Researcher: A mostly helical site that mixes oily and charged side chains poses a problem: how can a binder bury the first kind without stranding the second? Our target is a YolD-like family protein from Oceanobacillus sp. J11TS1, and our binder is a nanobody, numbered sequentially along its chain.

Target sequence: MEIRDRGTMKWTSLMLPEQVELLRKMREERDRKEKPILDEQQIEENGFQLMMAHKDNLYVEIKHYKDYDFHFYQGYIDRINYQDKYINAVEKLGDNDFIRIKFDDILDVSIL

Starting nanobody: EVQLVESGGGLVQAGGSLRLSCVASGIGVKMNIAAWYRQPPGNERDWVATIFYHLEKYADSVKGRFTVSRDNAKNTLYLQMNSLEPEDTATYYCWDFELEIWGQGTLVTVSS

Predicted complex (target, then binder):
Amino acid sequence: MEIRDRGTMKWTSLMLPEQVELLRKMREERDRKEKPILDEQQIEENGFQLMMAHKDNLYVEIKHYKDYDFHFYQGYIDRINYQDKYINAVEKLGDNDFIRIKFDDILDVSIL
Amino acid sequence: EVQLVESGGGLVQAGGSLRLSCVASGIGVKMNIAAWYRQPPGNERDWVATIFYHLEKYADSVKGRFTVSRDNAKNTLYLQMNSLEPEDTATYYCWDFELEIWGQGTLVTVSS
Repeated sequence: MEIRDRGTMKWTSLMLPEQVELLRKMREERDRKEKPILDEQQIEENGFQLMMAHKDNLYVEIKHYKDYDFHFYQGYIDRINYQDKYINAVEKLGDNDFIRIKFDDILDVSIL
Repeated sequence: EVQLVESGGGLVQAGGSLRLSCVASGIGVKMNIAAWYRQPPGNERDWVATIFYHLEKYADSVKGRFTVSRDNAKNTLYLQMNSLEPEDTATYYCWDFELEIWGQGTLVTVSS
């Protein structure tokens, strides 16, 4: 057990639980990133890259928007559903475990 | 049952031009996402050009010489081939990305 400096702990111990929760929520809202609006040319370019990667089994990196932040996925395209507008991607060809990404959430596709 | 039928192939001298057609039967009026591939004698199928809605993409070997286009009224994909070279000799195939089907091919022979 370490002895702690009372001055260091003083600020934290003066906050009520509801004040701590409010500050946490304010930080989460401050750190949220807006979903980018892609122009039509970039949407079509992303679609083309996905289509070729699926056809030729190419390894890609997909930048996508999820939960107010940007995420990157590296893998292969398992399925493209043009009617329902989503893809399924896998880490290795032949894997049964996949992630599903909606077309509208795809920000960039790079063939690696 | 849907079929793709290529036509317009033939014998042409180097420097000449040909226009290939790919007609989709039984799928209505649209081929939104389609491509041309070619298979030189004794070789594997190589990508030539893709139309993805409004986007046109070309392999480096044909860039500036070939033009892909579509006539929505006729549900027909075209490949205009200019400045033909003997290396362009191949069987040319049409591919639809949504249906995942090939046509039967049309032979192009470019004589020196």

Modeller: The structures and binding outcomes here are all predictions, with no affinity measurements behind them.

Researcher: What does L55H do in the nanobody's CDR2?

Modeller: The starting design has no reliable placement on the target, so Leu55 has no known partners. Predicted affinity decreases. With a more polar histidine the placement remains uncertain, leaving no contacts to explain the loss.

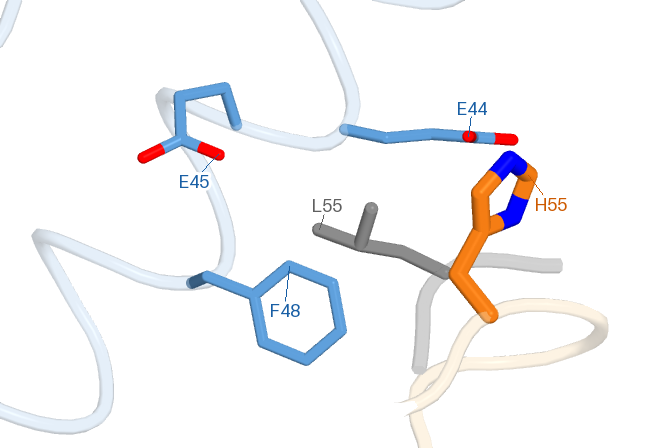
L55H near target Glu44, Glu45 and Phe48, with the old side chain gray, the new one orange and target residues blue. Here and below, any dashes link polar atoms that lie close in one sampled model; only those that persist from model to model count as bonds in the text.

Researcher: And F52V+L55I+K57I, all in CDR2?

Modeller: None of the original residues has a dependable contact. This design is predicted to bind more weakly than the start. It trades an aromatic ring, a leucine and a positive charge for beta-branched side chains, but remains unplaced, and the effects cannot be separated.

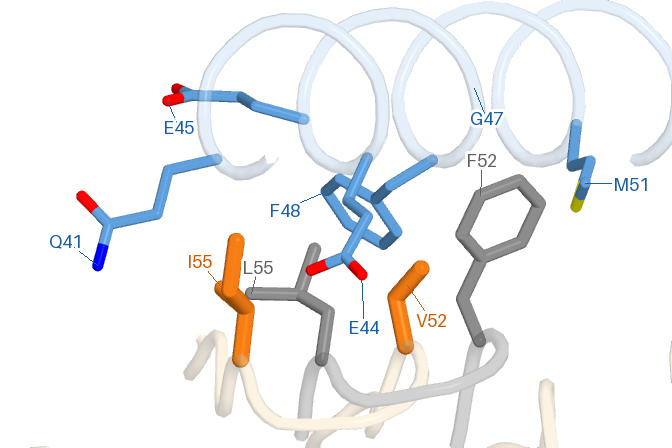
F52V+L55I near target Glu44, Glu45, Phe48 and Met51.

Researcher: What about K57V alone?

Modeller: Lys57's partners are likewise unknown. Predicted affinity decreases, and no clear binding mode emerges. Losing a positive charge might matter near a site rich in glutamate, but that is only an inference.

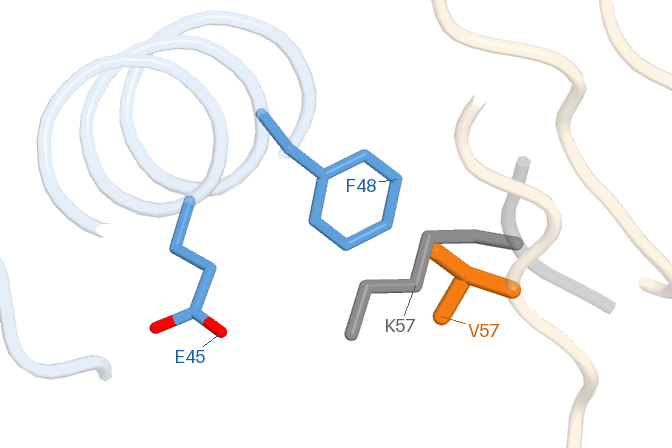
K57V near target Glu45 and Phe48.

Researcher: How does T50G+F52Y+L55I fare?

Modeller: These CDR2 positions also begin without assignable contacts. The design is predicted to bind more weakly. Its position is still doubtful, so no single replacement can be blamed, and we keep the starting sequence.

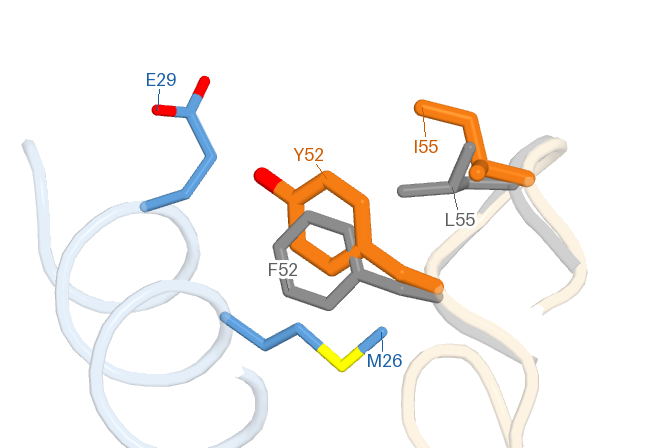
F52Y+L55I near target Met26 and Glu29, with the old binder laid onto the new pose.

Researcher: Suppose we take T50I.

Modeller: Thr50 has no established partner. Predicted affinity increases, making this the current lead. The nanobody now has a credible placement, with Ile50 against target Met51. Isoleucine keeps threonine's branching but replaces its hydroxyl with hydrocarbon, which plausibly suits a methionine neighbor.

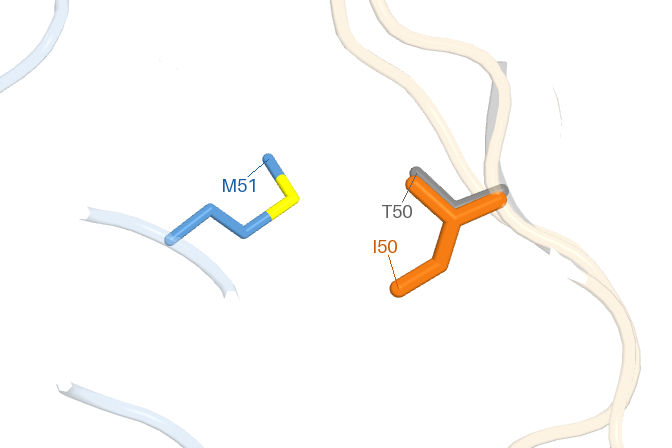
T50I beside target Met51, with the old binder laid onto the new pose.

Researcher: What happens with E98V in CDR3?

Modeller: Glu98 rests against Tyr82, in a target loop. The design is predicted to bind more tightly, so Val98 is carried forward. Valine only grazes that tyrosine, suggesting that the benefit comes from removing a negative charge near an acidic target rather than from added packing.

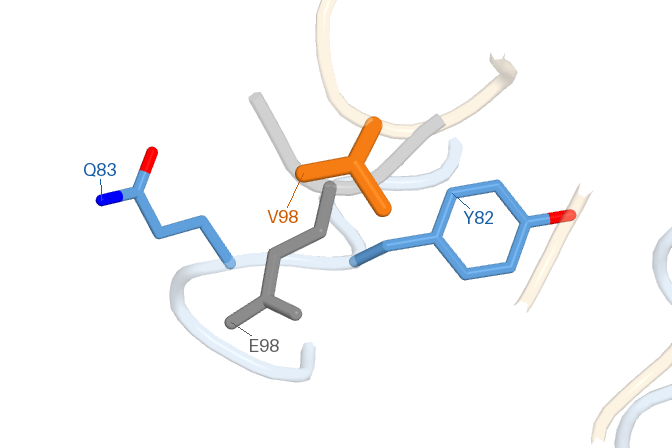
E98V near target Tyr82 and Gln83.

Researcher: And F52A?

Modeller: The nanobody's Phe52 contacts target Glu44, Gly47, Phe48, Met51 and Tyr82. Predicted affinity decreases sharply, and the placement becomes unreliable. Glycine's lack of a side chain leaves room on a helix for a broad ring, and alanine probably cannot fill that space.

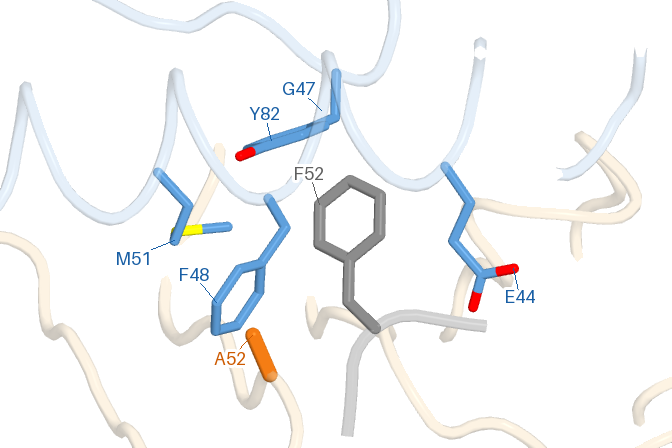
F52A beside target Glu44, Gly47, Phe48, Met51 and Tyr82.

Researcher: What comes of I33M+E56L+V98Q?

Modeller: Ile33 in CDR1 touches target Tyr82, Val98 skims it, and Glu56 in CDR2 has no lasting contact. The combination is predicted to bind more tightly and becomes the current lead. Met33 reaches target Met51 as well as Tyr82, while Leu56 and Gln98 have no persistent partners.

The interface also shifts. The nanobody's Ile50 and Phe97 gain target Met52, Trp95 takes over from Trp47 against target Lys55, and Phe52 and Phe97 leave target Tyr82. Methionine's reach or the removal of another negative charge could help, but neither is tested alone.

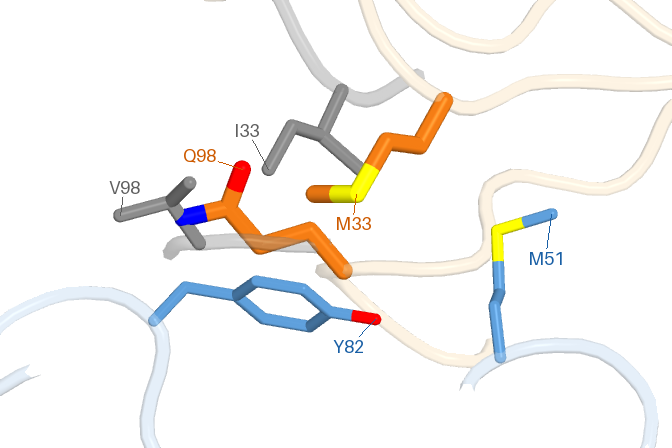
I33M+V98Q near target Met51 and Tyr82.

Researcher: How about M33V+I50Y+Y53N?

Modeller: Met33 lies against target Met51 and Tyr82, Ile50 against target Phe48 and Met52, and Tyr53 in CDR2 brushes target Glu44. This design is predicted to bind far more weakly than the current lead and loses its defined placement. Shortening two side chains while enlarging another may spoil the fit, though this design cannot show which matters.

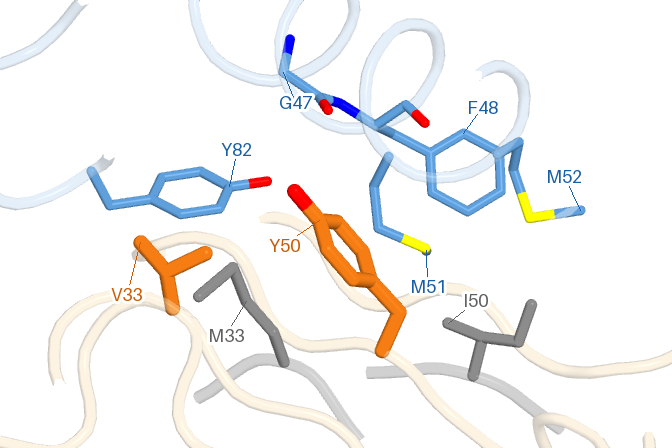
M33V+I50Y near target Phe48, Met51, Met52 and Tyr82.

Researcher: What does L55N do?

Modeller: In the current lead, Leu55 lies along target Glu44 and Glu45. Predicted affinity decreases steeply. Asn55 touches target Phe48 instead, and the nanobody's Phe97 loses target Met52. Glutamate has a hydrocarbon stem beneath its charge, which leucine probably covers better than a polar residue can. That also fits the earlier histidine result.

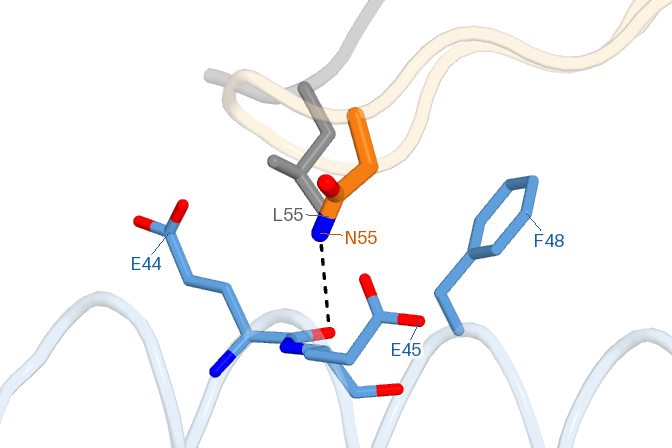
L55N near target Glu44, Glu45 and Phe48.

Researcher: And F52Y by itself?

Modeller: Phe52 now sits against target Glu44, Gly47, Phe48 and Met51. Predicted affinity is essentially unchanged, so phenylalanine stays. Tyrosine keeps the same partners, which suggests that the ring does the work and the hydroxyl is merely tolerated.

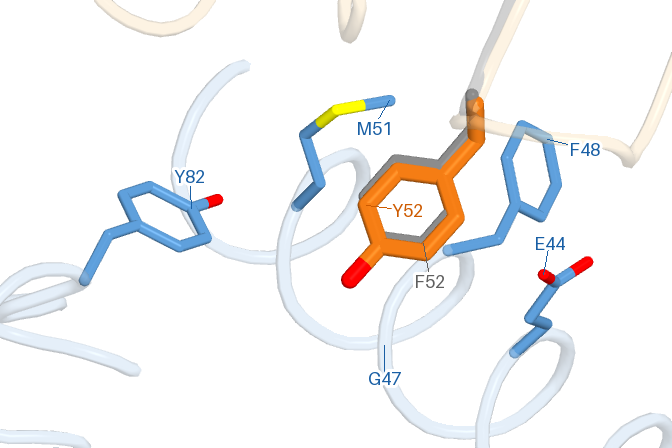
F52Y beside target Glu44, Gly47, Phe48, Met51 and Tyr82.

Researcher: What about I50Y alone?

Modeller: Ile50 nestles against target Phe48 and Met52. The design is predicted to bind much more weakly, with no trustworthy placement. Tyrosine is probably too bulky here. This replacement could by itself account for the loss with M33V+I50Y+Y53N, although the other two are not thereby cleared.

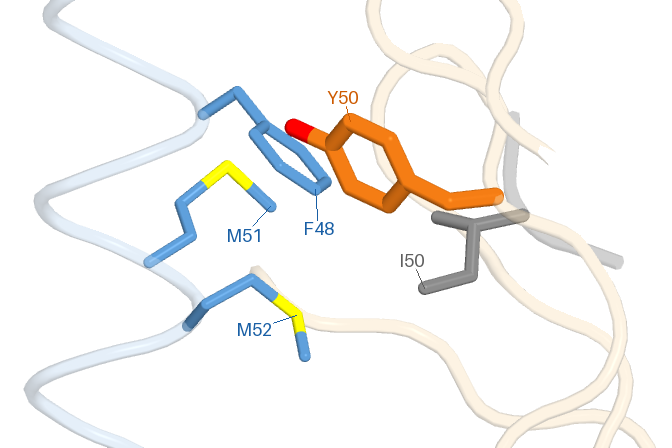
I50Y near target Phe48, Met51 and Met52.

Researcher: How does M31E+I50T+F52Y compare?

Modeller: Met31 in CDR1 has no regular partner, Ile50 touches target Phe48 and Met52, and Phe52 covers the patch around target Gly47. The design is predicted to bind about as tightly as the current lead, which we retain. Thr50 and Tyr52 preserve those contacts, and Glu31 adds none.

In the framework, Tyr37 packs against and hydrogen-bonds to target Asp56, and Trp47 meets target Phe48. Meanwhile Met33 loses target Tyr82. A small branched residue apparently suffices at position 50 in this setting, so isoleucine's earlier advantage may depend on its surroundings.

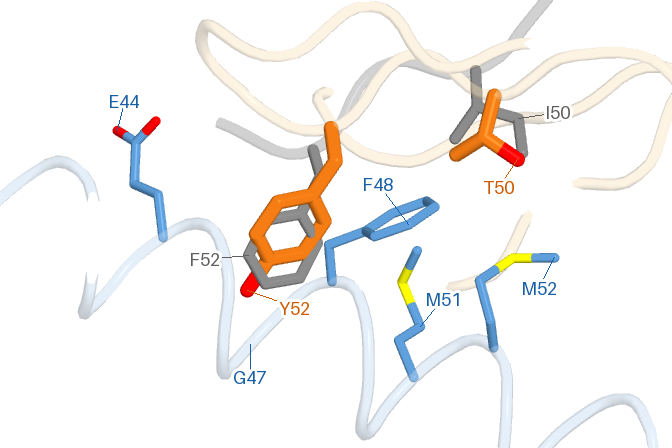
I50T+F52Y near target Glu44, Gly47, Phe48, Met51 and Met52.

Researcher: And F52M?

Modeller: This removes the ring that touches target Glu44, Gly47, Phe48 and Met51. There is a large decrease in predicted affinity, and the binding mode becomes uncertain. Methionine is hydrophobic but flexible and narrow. Taken with alanine and tyrosine, it suggests that this spot needs a flat aromatic surface.

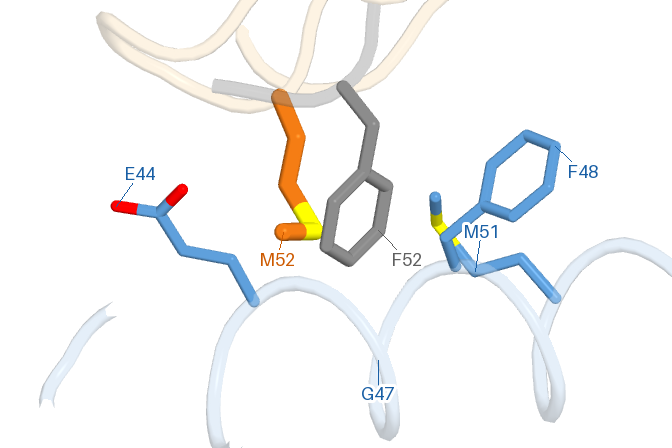
F52M beside target Glu44, Gly47, Phe48 and Met51.

Researcher: What of N32H in CDR1?

Modeller: Asn32 makes no sustained contact with the target. Predicted affinity holds about level, and the replacement is not adopted. Histidine finds no partner either, consistent with a position outside the interface.

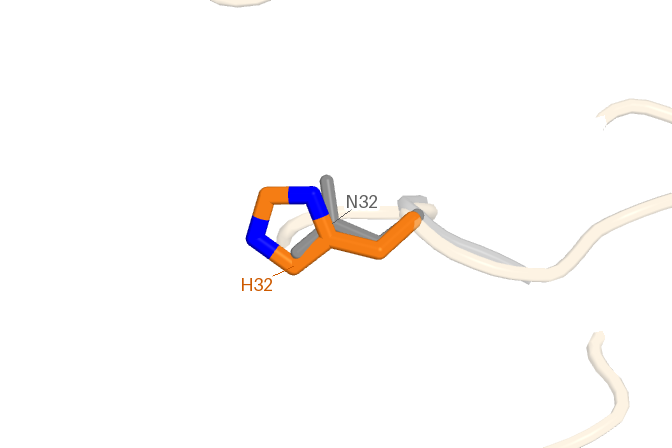
N32H, with no target residue close enough to be drawn.

Researcher: What does F97T do in CDR3?

Modeller: Phe97 spans target Met51, Met52 and Lys55. The design is predicted to bind far more weakly. Thr97 retains only target Met51, and its neighbors loosen too: Met33 loses target Met51, Ile50 loses target Met52, and Trp95 loses target Lys55.

The nanobody's Tyr53 gains packing on target Glu44 and its His54 hydrogen-bonds to target Glu40, but these do not compensate. The ring seems to hold a whole cluster of side chains against the helix.

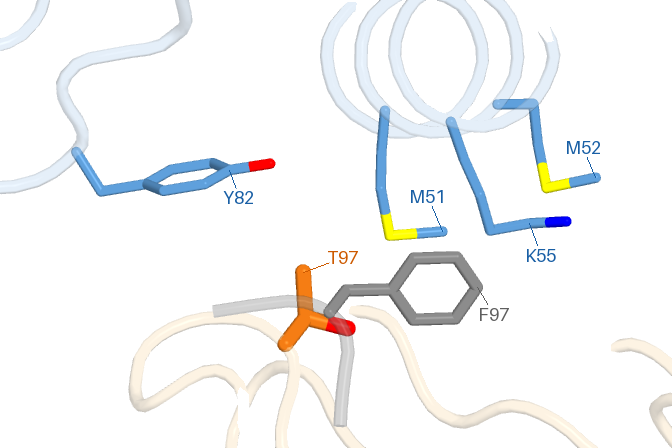
F97T near target Met51, Met52, Lys55 and Tyr82.

Researcher: And A34I, at the end of CDR1?

Modeller: Ala34 has no stable contact with the target. Predicted affinity increases, and the replacement is kept. Ile34 has no such contact either, so the interface does not explain the gain. It might improve packing inside the nanobody and steady the neighboring Met33.

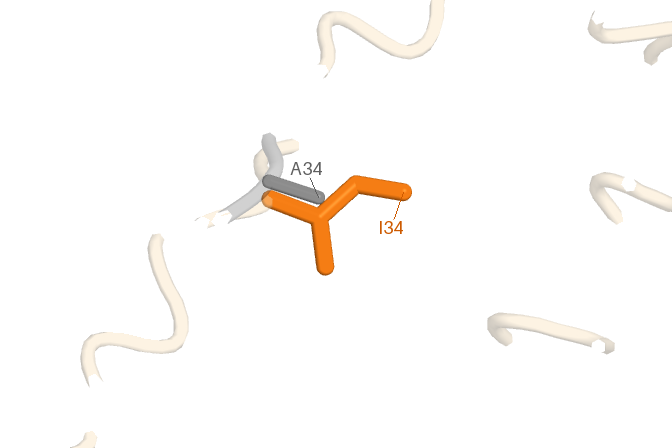
A34I, with no target residue close enough to be drawn.

Researcher: Which design is best overall?

Modeller: That last one, which carries I33M+A34I+T50I+E56L+E98Q relative to the start. It is predicted to bind far more tightly than the starting nanobody, and its interface is modelled with confidence.

Final nanobody: EVQLVESGGGLVQAGGSLRLSCVASGIGVKMNMIAWYRQPPGNERDWVAIIFYHLLKYADSVKGRFTVSRDNAKNTLYLQMNSLEPEDTATYYCWDFQLEIWGQGTLVTVSS

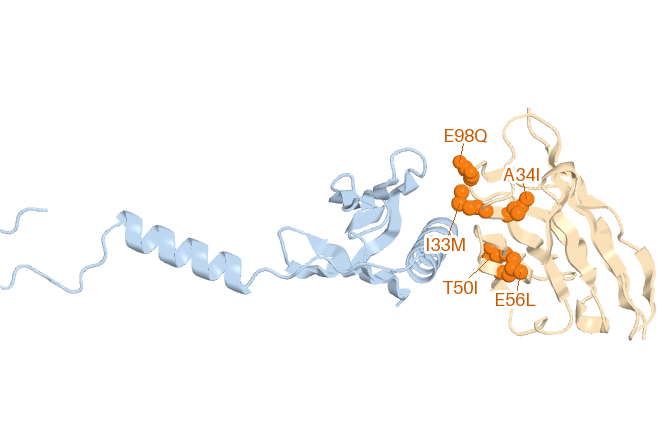
The final complex, with the target pale blue, the binder pale orange and side chains that differ from the start as orange spheres.

Researcher: So what does this target want from a binder?

Modeller: The predictions favor hydrophobic coverage of the helical face bearing target Gly47, Phe48, Met51 and Met52. On the nanobody, that means phenylalanine or tyrosine at 52, phenylalanine at 97, and a compact branched residue, preferably isoleucine, at 50. Met33 bridges target Met51 and Tyr82, and isoleucine at 34 appears to help indirectly.

Around that center, the nanobody's Leu55 covers target Glu44, while its His54 hydrogen-bonds to that glutamate, including through a backbone contact. Its Lys57 forms a salt bridge with target Glu45 and leans on target Phe48. The nanobody's Tyr37 and Trp95 pack against target Lys55, though these two are never varied.

The predictions argue against removing the rings at binder positions 52 and 97, putting bulky tyrosine at 50, making 55 polar, trading Lys57 for valine, or keeping glutamate at 98.